Nanobody swaps against a Balneolaceae Hpt domain

The target is an Hpt domain-containing protein from Balneolaceae, or possibly one domain of it. Its site is largely helical, with nonpolar and aromatic residues such as Ile12, Met23, Leu26, Phe27, Pro59 and Tyr63 alongside polar ones such as Asp11, Asp30 and His55.

Target sequence: MLKLDLSYLEDITGGDAEVIQEMLILFIEDIPQQISEIKEAIQGNNLEEMASHAHKLKPTLQYVGLSEAYEIVKNLEQIGKSGEGKENVKELFQKLERNSEEFMPVLKSHASSLD

Starting nanobody sequence: QVQLQESGGGLVQAGGSLRLSCAASGNIDEYDATGWYRQAPGKEREFVASIIVLDMTVYADSVKGRFTISRDNAKNTVYLQMNSLKPEDTAVYYCAVSNEPSIRRPEDVDYWGQGTQVTVSS

This is the structural model for those sequences.
Amino acid sequence: MLKLDLSYLEDITGGDAEVIQEMLILFIEDIPQQISEIKEAIQGNNLEEMASHAHKLKPTLQYVGLSEAYEIVKNLEQIGKSGEGKENVKELFQKLERNSEEFMPVLKSHASSLD
Amino acid sequence: QVQLQESGGGLVQAGGSLRLSCAASGNIDEYDATGWYRQAPGKEREFVASIIVLDMTVYADSVKGRFTISRDNAKNTVYLQMNSLKPEDTAVYYCAVSNEPSIRRPEDVDYWGQGTQVTVSS
Repeated sequence: MLKLDLSYLEDITGGDAEVIQEMLILFIEDIPQQISEIKEAIQGNNLEEMASHAHKLKPTLQYVGLSEAYEIVKNLEQIGKSGEGKENVKELFQKLERNSEEFMPVLKSHASSLD
Repeated sequence: QVQLQESGGGLVQAGGSLRLSCAASGNIDEYDATGWYRQAPGKEREFVASIIVLDMTVYADSVKGRFTISRDNAKNTVYLQMNSLKPEDTAVYYCAVSNEPSIRRPEDVDYWGQGTQVTVSS
């Protein structure tokens, strides 16, 4: 269902397969960690910390072309910075979690196939 | 708003080493991509090296294995260690930062430094 678009990652690495694989391995570790930090920030009513972790996750999602997750994270960052739209945070985070359950196996499969 | 000042350039014989520094007036950690470009006489600026997300480093093919990019956030400074220098490395070296996730293309760079001359004699 979800298809990975690595064209941006290929562009920024110059198509170096070894570098791409190293980056994917690091992204696979970082994405769940940042999602967990966002969850903890939401549970602690810390919108500033939510925005900080959302900000850090954005470029990772952009590198691998995960547009839906990118837009969700962008919205969470904006809510945390402005304070406006707080009532949407829980729903947006639930969407992010569901989306990650779909895309994480795809990332892992792709990283394995580059061996 | 950020101002970038390179230093450490100079004249060196082939096979030698230089370390370039780029001091930033603002918080360089706020940018998503930081790195180095160079421009040889009569040529366009070309990408050299960058630090991007998760402190990962990317290099142009021509410098891989010889150059190492690093940064010191406490000193708000980015470094380029250049080893095994060749005459082809002769150029003005520019520090670059961006709010874009990459500076692989010069149009994605938000701020440039003033440049420091590196000359490698044979």

All structures and outcomes here come from computation, not measurement. The nanobody is numbered sequentially along its chain, not by an antibody scheme. Each design is built on the running best and compared with it, beginning with the starting nanobody.

The Pro101→Val variant is predicted to lose affinity. The binder's Pro101, in CDR3, rests against target Tyr8, Gln62 and Tyr63, and its backbone hydrogen-bonds to Tyr63. Valine yields no reliable model of the complex, perhaps because proline's ring holds the loop in shape.

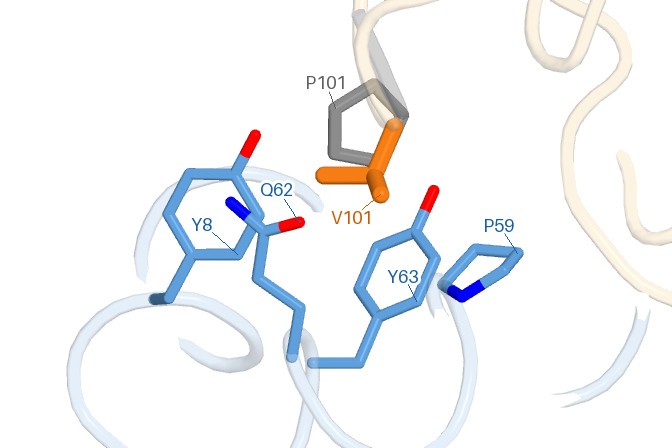
Pro101→Val by target Tyr8, Pro59, Gln62 and Tyr63, with the old side chain gray, the new one orange and target residues blue. Throughout, dashed lines are the polar contacts of just the one model drawn; the description keeps to bonds found in a majority of the models.

For Ile52→Gly, the computed consequence is a loss of binding. Ile52 in CDR2 lies against target Met23 and Tyr63. Glycine leaves the binder's placement uncertain, plausibly because it removes that nonpolar surface and loosens the backbone.

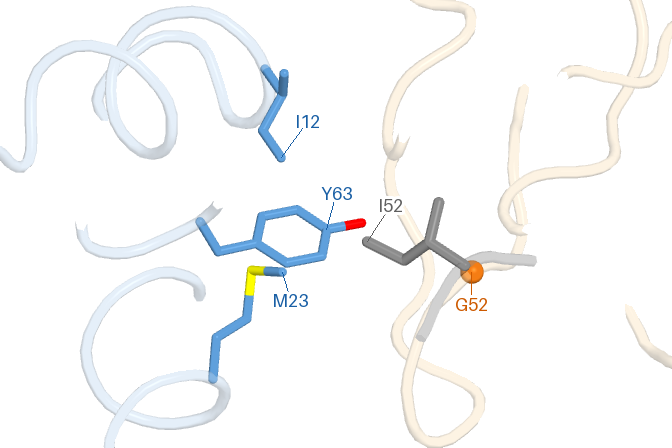
Ile52→Gly by target Ile12, Met23 and Tyr63.

With Val53→Phe, the binder is expected to bind less readily. This CDR2 valine nestles among target Phe27, Pro59 and Tyr63. Phenylalanine is also hydrophobic but gives no dependable complex, suggesting too little room for a ring.

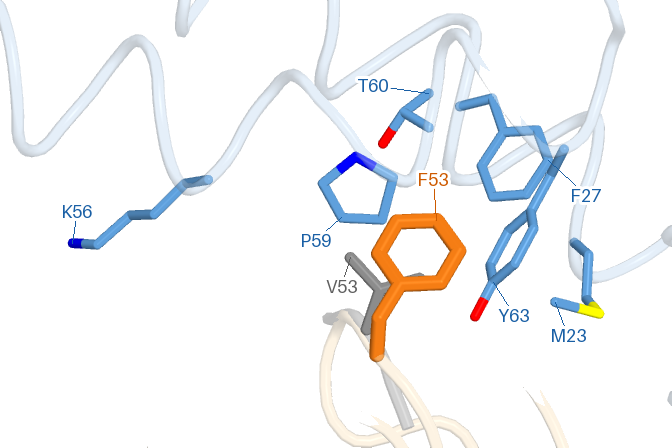
Val53→Phe by target Phe27, Pro59, Thr60 and Tyr63.

Asp32→Val appears to leave modeled binding about the same. Asp32 in CDR1 only grazes target His55, whereas valine leans on Pro59. This nonpolar contact brings no clear benefit, and the swap is not kept.

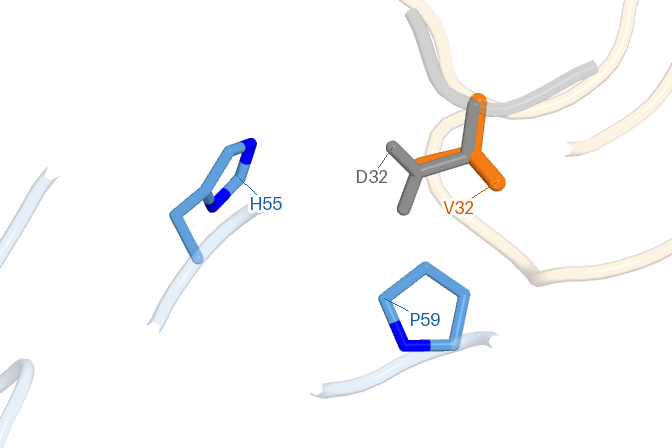
Asp32→Val by target His55 and Pro59.

The binder carrying Met56→Trp + Pro101→Ser underperforms the running best in predicted binding. Met56 in CDR2 covers target Met23, Leu26 and Phe27, while Pro101 sits against Tyr8, Gln62 and Tyr63. The variant has no trustworthy placement. Tryptophan may crowd its patch or serine may slacken CDR3, but the effects cannot be separated.

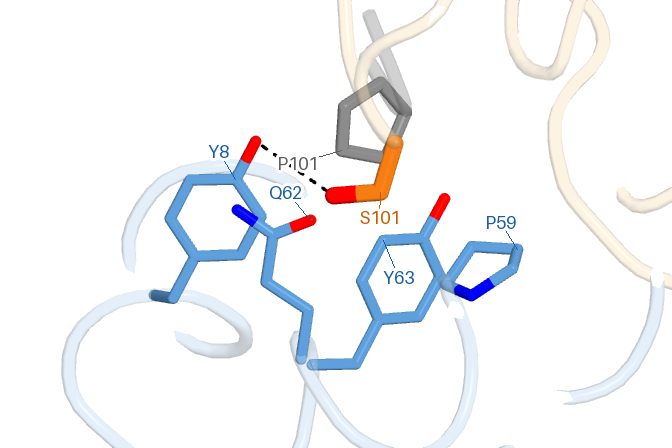
Pro101→Ser by target Tyr8, Pro59, Gln62 and Tyr63.

The Leu54→Trp + Ser102→Ile variant is predicted to lose affinity. Leu54 in CDR2 meets target Leu26, Phe27 and Asp30, and Ser102 in CDR3 meets Ile12. Both replacements add bulk at existing contacts, and either could be why no convincing complex emerges.

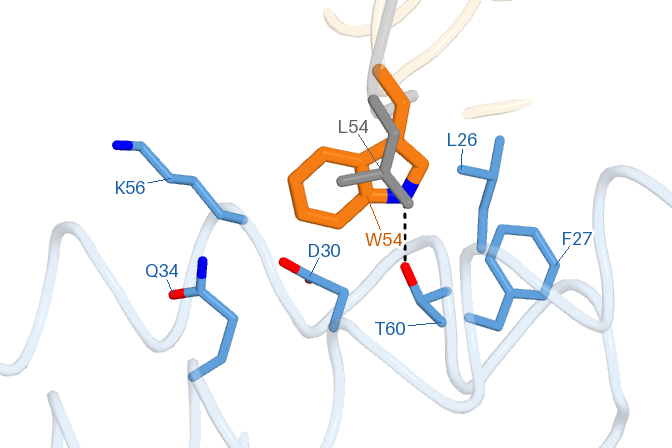
Leu54→Trp by target Leu26, Phe27 and Asp30.

For Met56→Ile + Arg104→Lys, the computed result is a gain in binding. Ile56 keeps methionine's contacts with target Met23 and Leu26 but not Phe27. Lys104 in CDR3 keeps arginine's hydrogen bond to the target's Ile12 backbone, without the packing against that residue. Elsewhere, binder Asp32 reaches target Pro59 and binder Val53 reaches Thr60, while the salt bridge from framework Lys64 to target Asp16 disappears. The binder may be seated a little differently, though neither swap can be credited alone. This design becomes the running best.

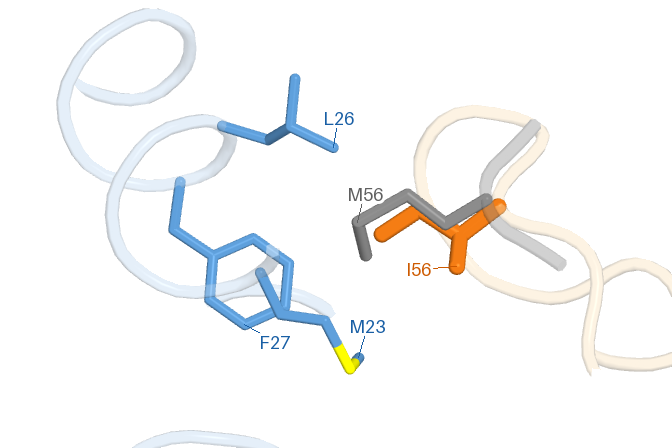
Met56→Ile by target Met23, Leu26 and Phe27.

With Arg105→Tyr, the binder is expected to bind more readily. Arg105 in CDR3 has no lasting contact with the target, even though acidic Asp11 is nearby. Tyrosine both lies against Asp11 and hydrogen-bonds to it, probably because it combines a rigid ring with a hydroxyl. Binder Val53 lets go of target Thr60, and the swap is carried forward.

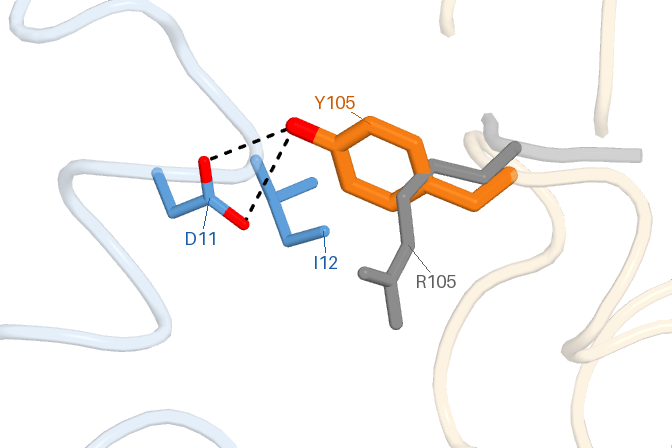
Arg105→Tyr by target Asp11 and Ile12.

Pro101→Met appears to impair modeled binding. Methionine preserves proline's contacts with target Tyr8, Gln62 and Tyr63, including the backbone hydrogen bond, but the neighboring binder Ser102 comes away from target Ile12. Together with the valine result, this suggests that proline shapes the loop as well as touching the target.

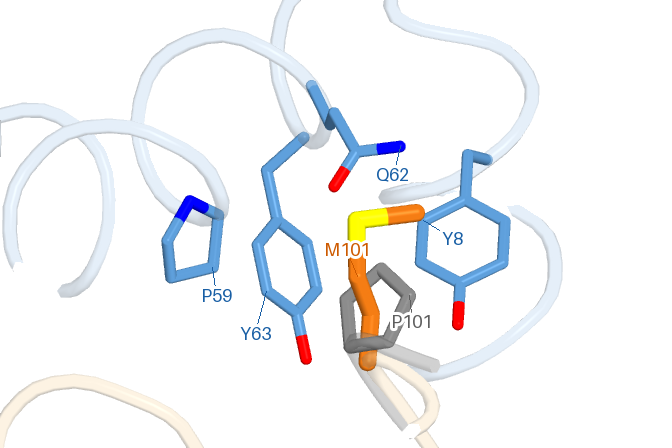
Pro101→Met by target Tyr8, Pro59, Gln62 and Tyr63.

The binder carrying Leu54→Ile + Lys104→Asn falls far below the running best in predicted binding. Leu54 sits against target Leu26, Phe27 and Asp30. In the running best, Lys104 now lies against target Ile12 and hydrogen-bonds to the backbone of Asp11 and Ile12. The variant cannot be placed reliably. Isoleucine's branch near the backbone may fit poorly, or asparagine may be too short to reach.

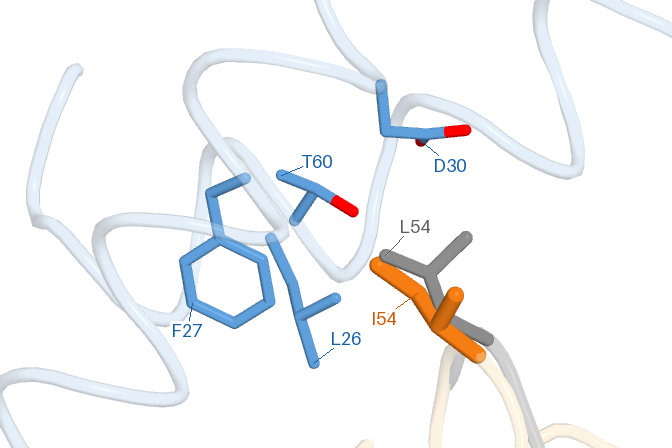
Leu54→Ile by target Leu26, Phe27, Asp30 and Thr60.

The Val58→Phe variant is predicted to gain a great deal of affinity. Val58 in CDR2 makes no consistent contact, whereas phenylalanine extends to target Ile12, Thr13 and Met23. Binder Ile56 also gains contact with target Phe27. The ring likely fills a mostly nonpolar space beyond valine's reach, and this design becomes the running best.

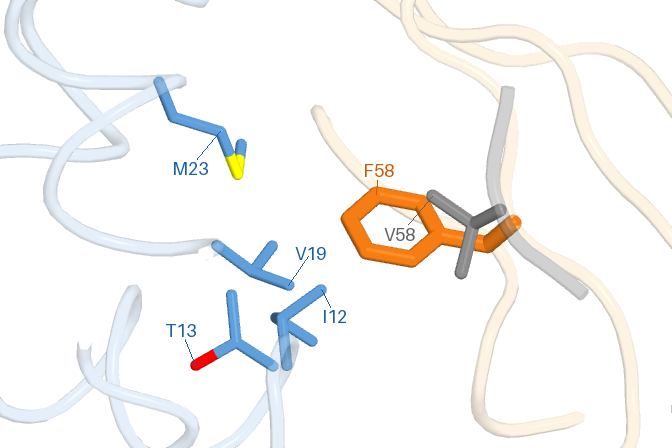
Val58→Phe by target Ile12, Thr13, Val19 and Met23.

For Tyr31→Lys + Lys104→Arg, the computed consequence is a large loss of binding. Tyr31 in CDR1 has no stable target contact, while Lys104 bonds to the target's Asp11 backbone and rests on Ile12. No dependable complex forms in the model. Arginine is accommodated in the starting nanobody, so it may fit the revised interface less well, or Tyr31 may support the binder's own loops.

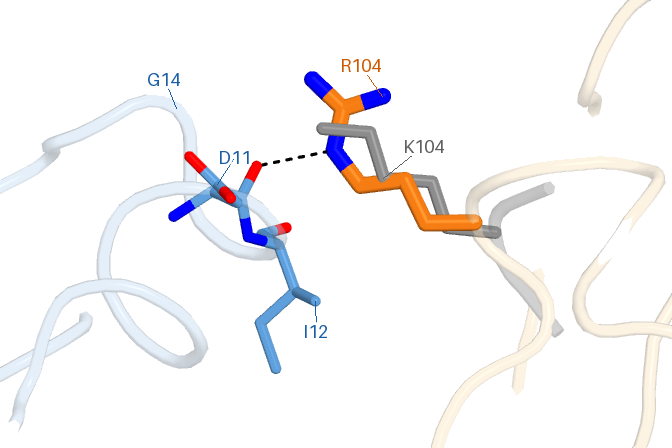
Lys104→Arg by target Asp11, Ile12 and Gly14.

With Glu30→Tyr + Tyr105→Gly, the binder is expected to bind far less readily. Tyr30 in CDR1 keeps glutamate's backbone hydrogen bond to target His55 and adds packing there, but Gly105 gives up tyrosine's hold on Asp11. Binder Lys104 trades its backbone bond and Ile12 contact for a salt bridge to target Asp11, and binder Phe58 loses target Thr13. Removing Tyr105 is the likelier cause, given its earlier benefit, though this pair does not isolate it.

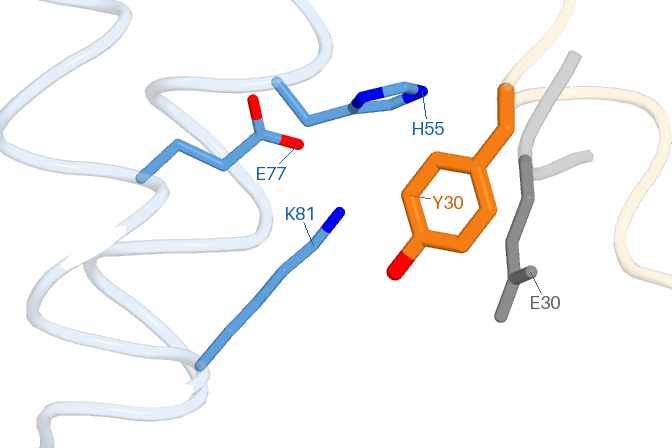
Glu30→Tyr by target His55, Glu77 and Lys81.

Tyr31→His + Ile52→Leu appears to impair modeled binding severely. His31 just brushes target Pro59, where tyrosine has no steady partner, and Leu52 touches Tyr63 as isoleucine does. Binder Phe58 gains target Val19, but the binder's Glu30, Asp32 and Val53 lose His55, Pro59 and Phe27 respectively. Either swap may have shifted CDR1 and CDR2.

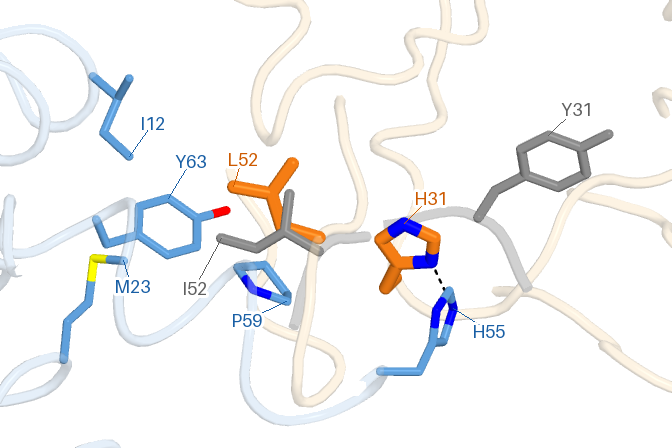
Tyr31→His + Ile52→Leu by target Ile12, Met23, His55, Pro59 and Tyr63.

The binder carrying Lys104→Tyr greatly underperforms the running best in predicted binding. Tyrosine replaces neither lysine's bond to the target's Asp11 backbone nor its contact with Ile12. Binder Ser102 also leaves Ile12, and binder Phe58 leaves target Thr13. A long, flexible hydrogen-bond donor seems to reach these backbone carbonyls in a way the stiff ring cannot.

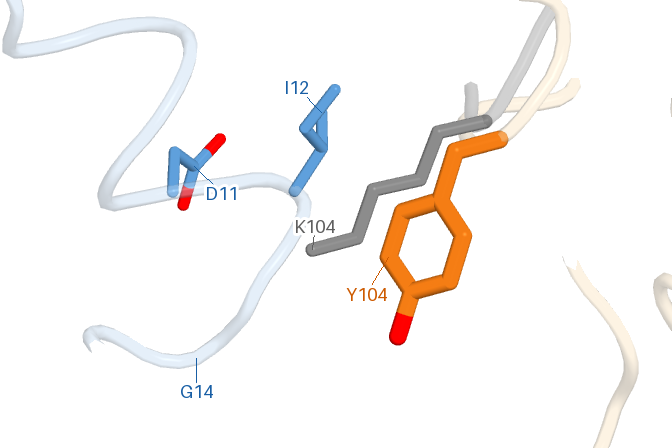
Lys104→Tyr by target Asp11, Ile12 and Gly14.

The Pro106→Ala + Asp110→Ser variant is predicted to gain affinity. Neither CDR3 position holds a steady contact with the target before or after, so the contacts do not explain the result. An indirect effect on loop shape or charge is possible, and both swaps are kept.

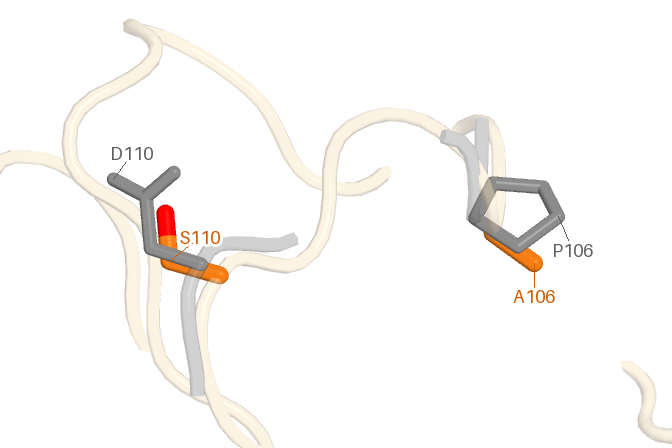
Pro106→Ala + Asp110→Ser, with no target residue close enough to be drawn.

This last design is the overall best, combining Met56→Ile + Val58→Phe + Arg104→Lys + Arg105→Tyr + Pro106→Ala + Asp110→Ser. It is predicted to bind far better than the starting nanobody, and its interface is modeled with confidence.

Final sequence: QVQLQESGGGLVQAGGSLRLSCAASGNIDEYDATGWYRQAPGKEREFVASIIVLDITFYADSVKGRFTISRDNAKNTVYLQMNSLKPEDTAVYYCAVSNEPSIKYAEDVSYWGQGTQVTVSS

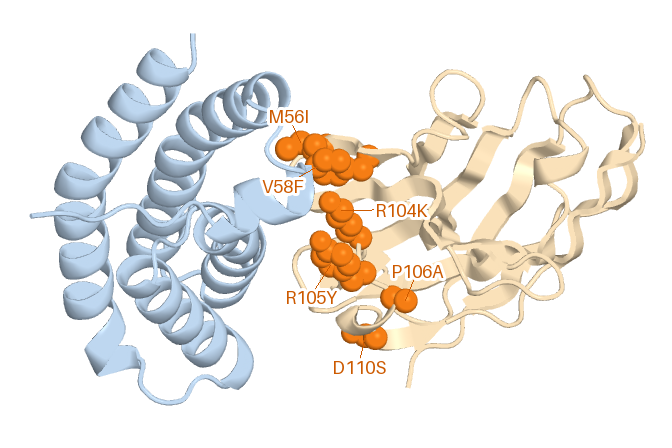
The whole final complex, with the target pale blue, the binder pale orange and side chains that differ from the start as orange spheres.

Against this target, the predictions favor a closely fitted hydrophobic CDR2. Binder Ile52 and Val53 meet target Tyr63, with Val53 also on Phe27 and Pro59, while binder Leu54 and Ile56 cover Leu26 and Phe27. Position 58 has room for an aromatic ring reaching target Ile12, Thr13 and Met23.

In CDR3, they favor proline at 101 against target Tyr8, Gln62 and Tyr63, lysine at 104 for the backbone of Asp11 and Ile12, and tyrosine at 105 for Asp11. The small Ser102 rests on target Ile12 and bonds through its backbone to Tyr8. CDR1 adds backbone hydrogen bonds from Asp29 and Glu30 to target His55.

The predictions argue against replacing Pro101, removing the side chain at 52, or putting an aromatic ring at 53 or 104. Changing Tyr31, Leu54 or Ser102, placing tryptophan at 56 and placing glycine at 105 also look risky, although that evidence comes only from paired swaps.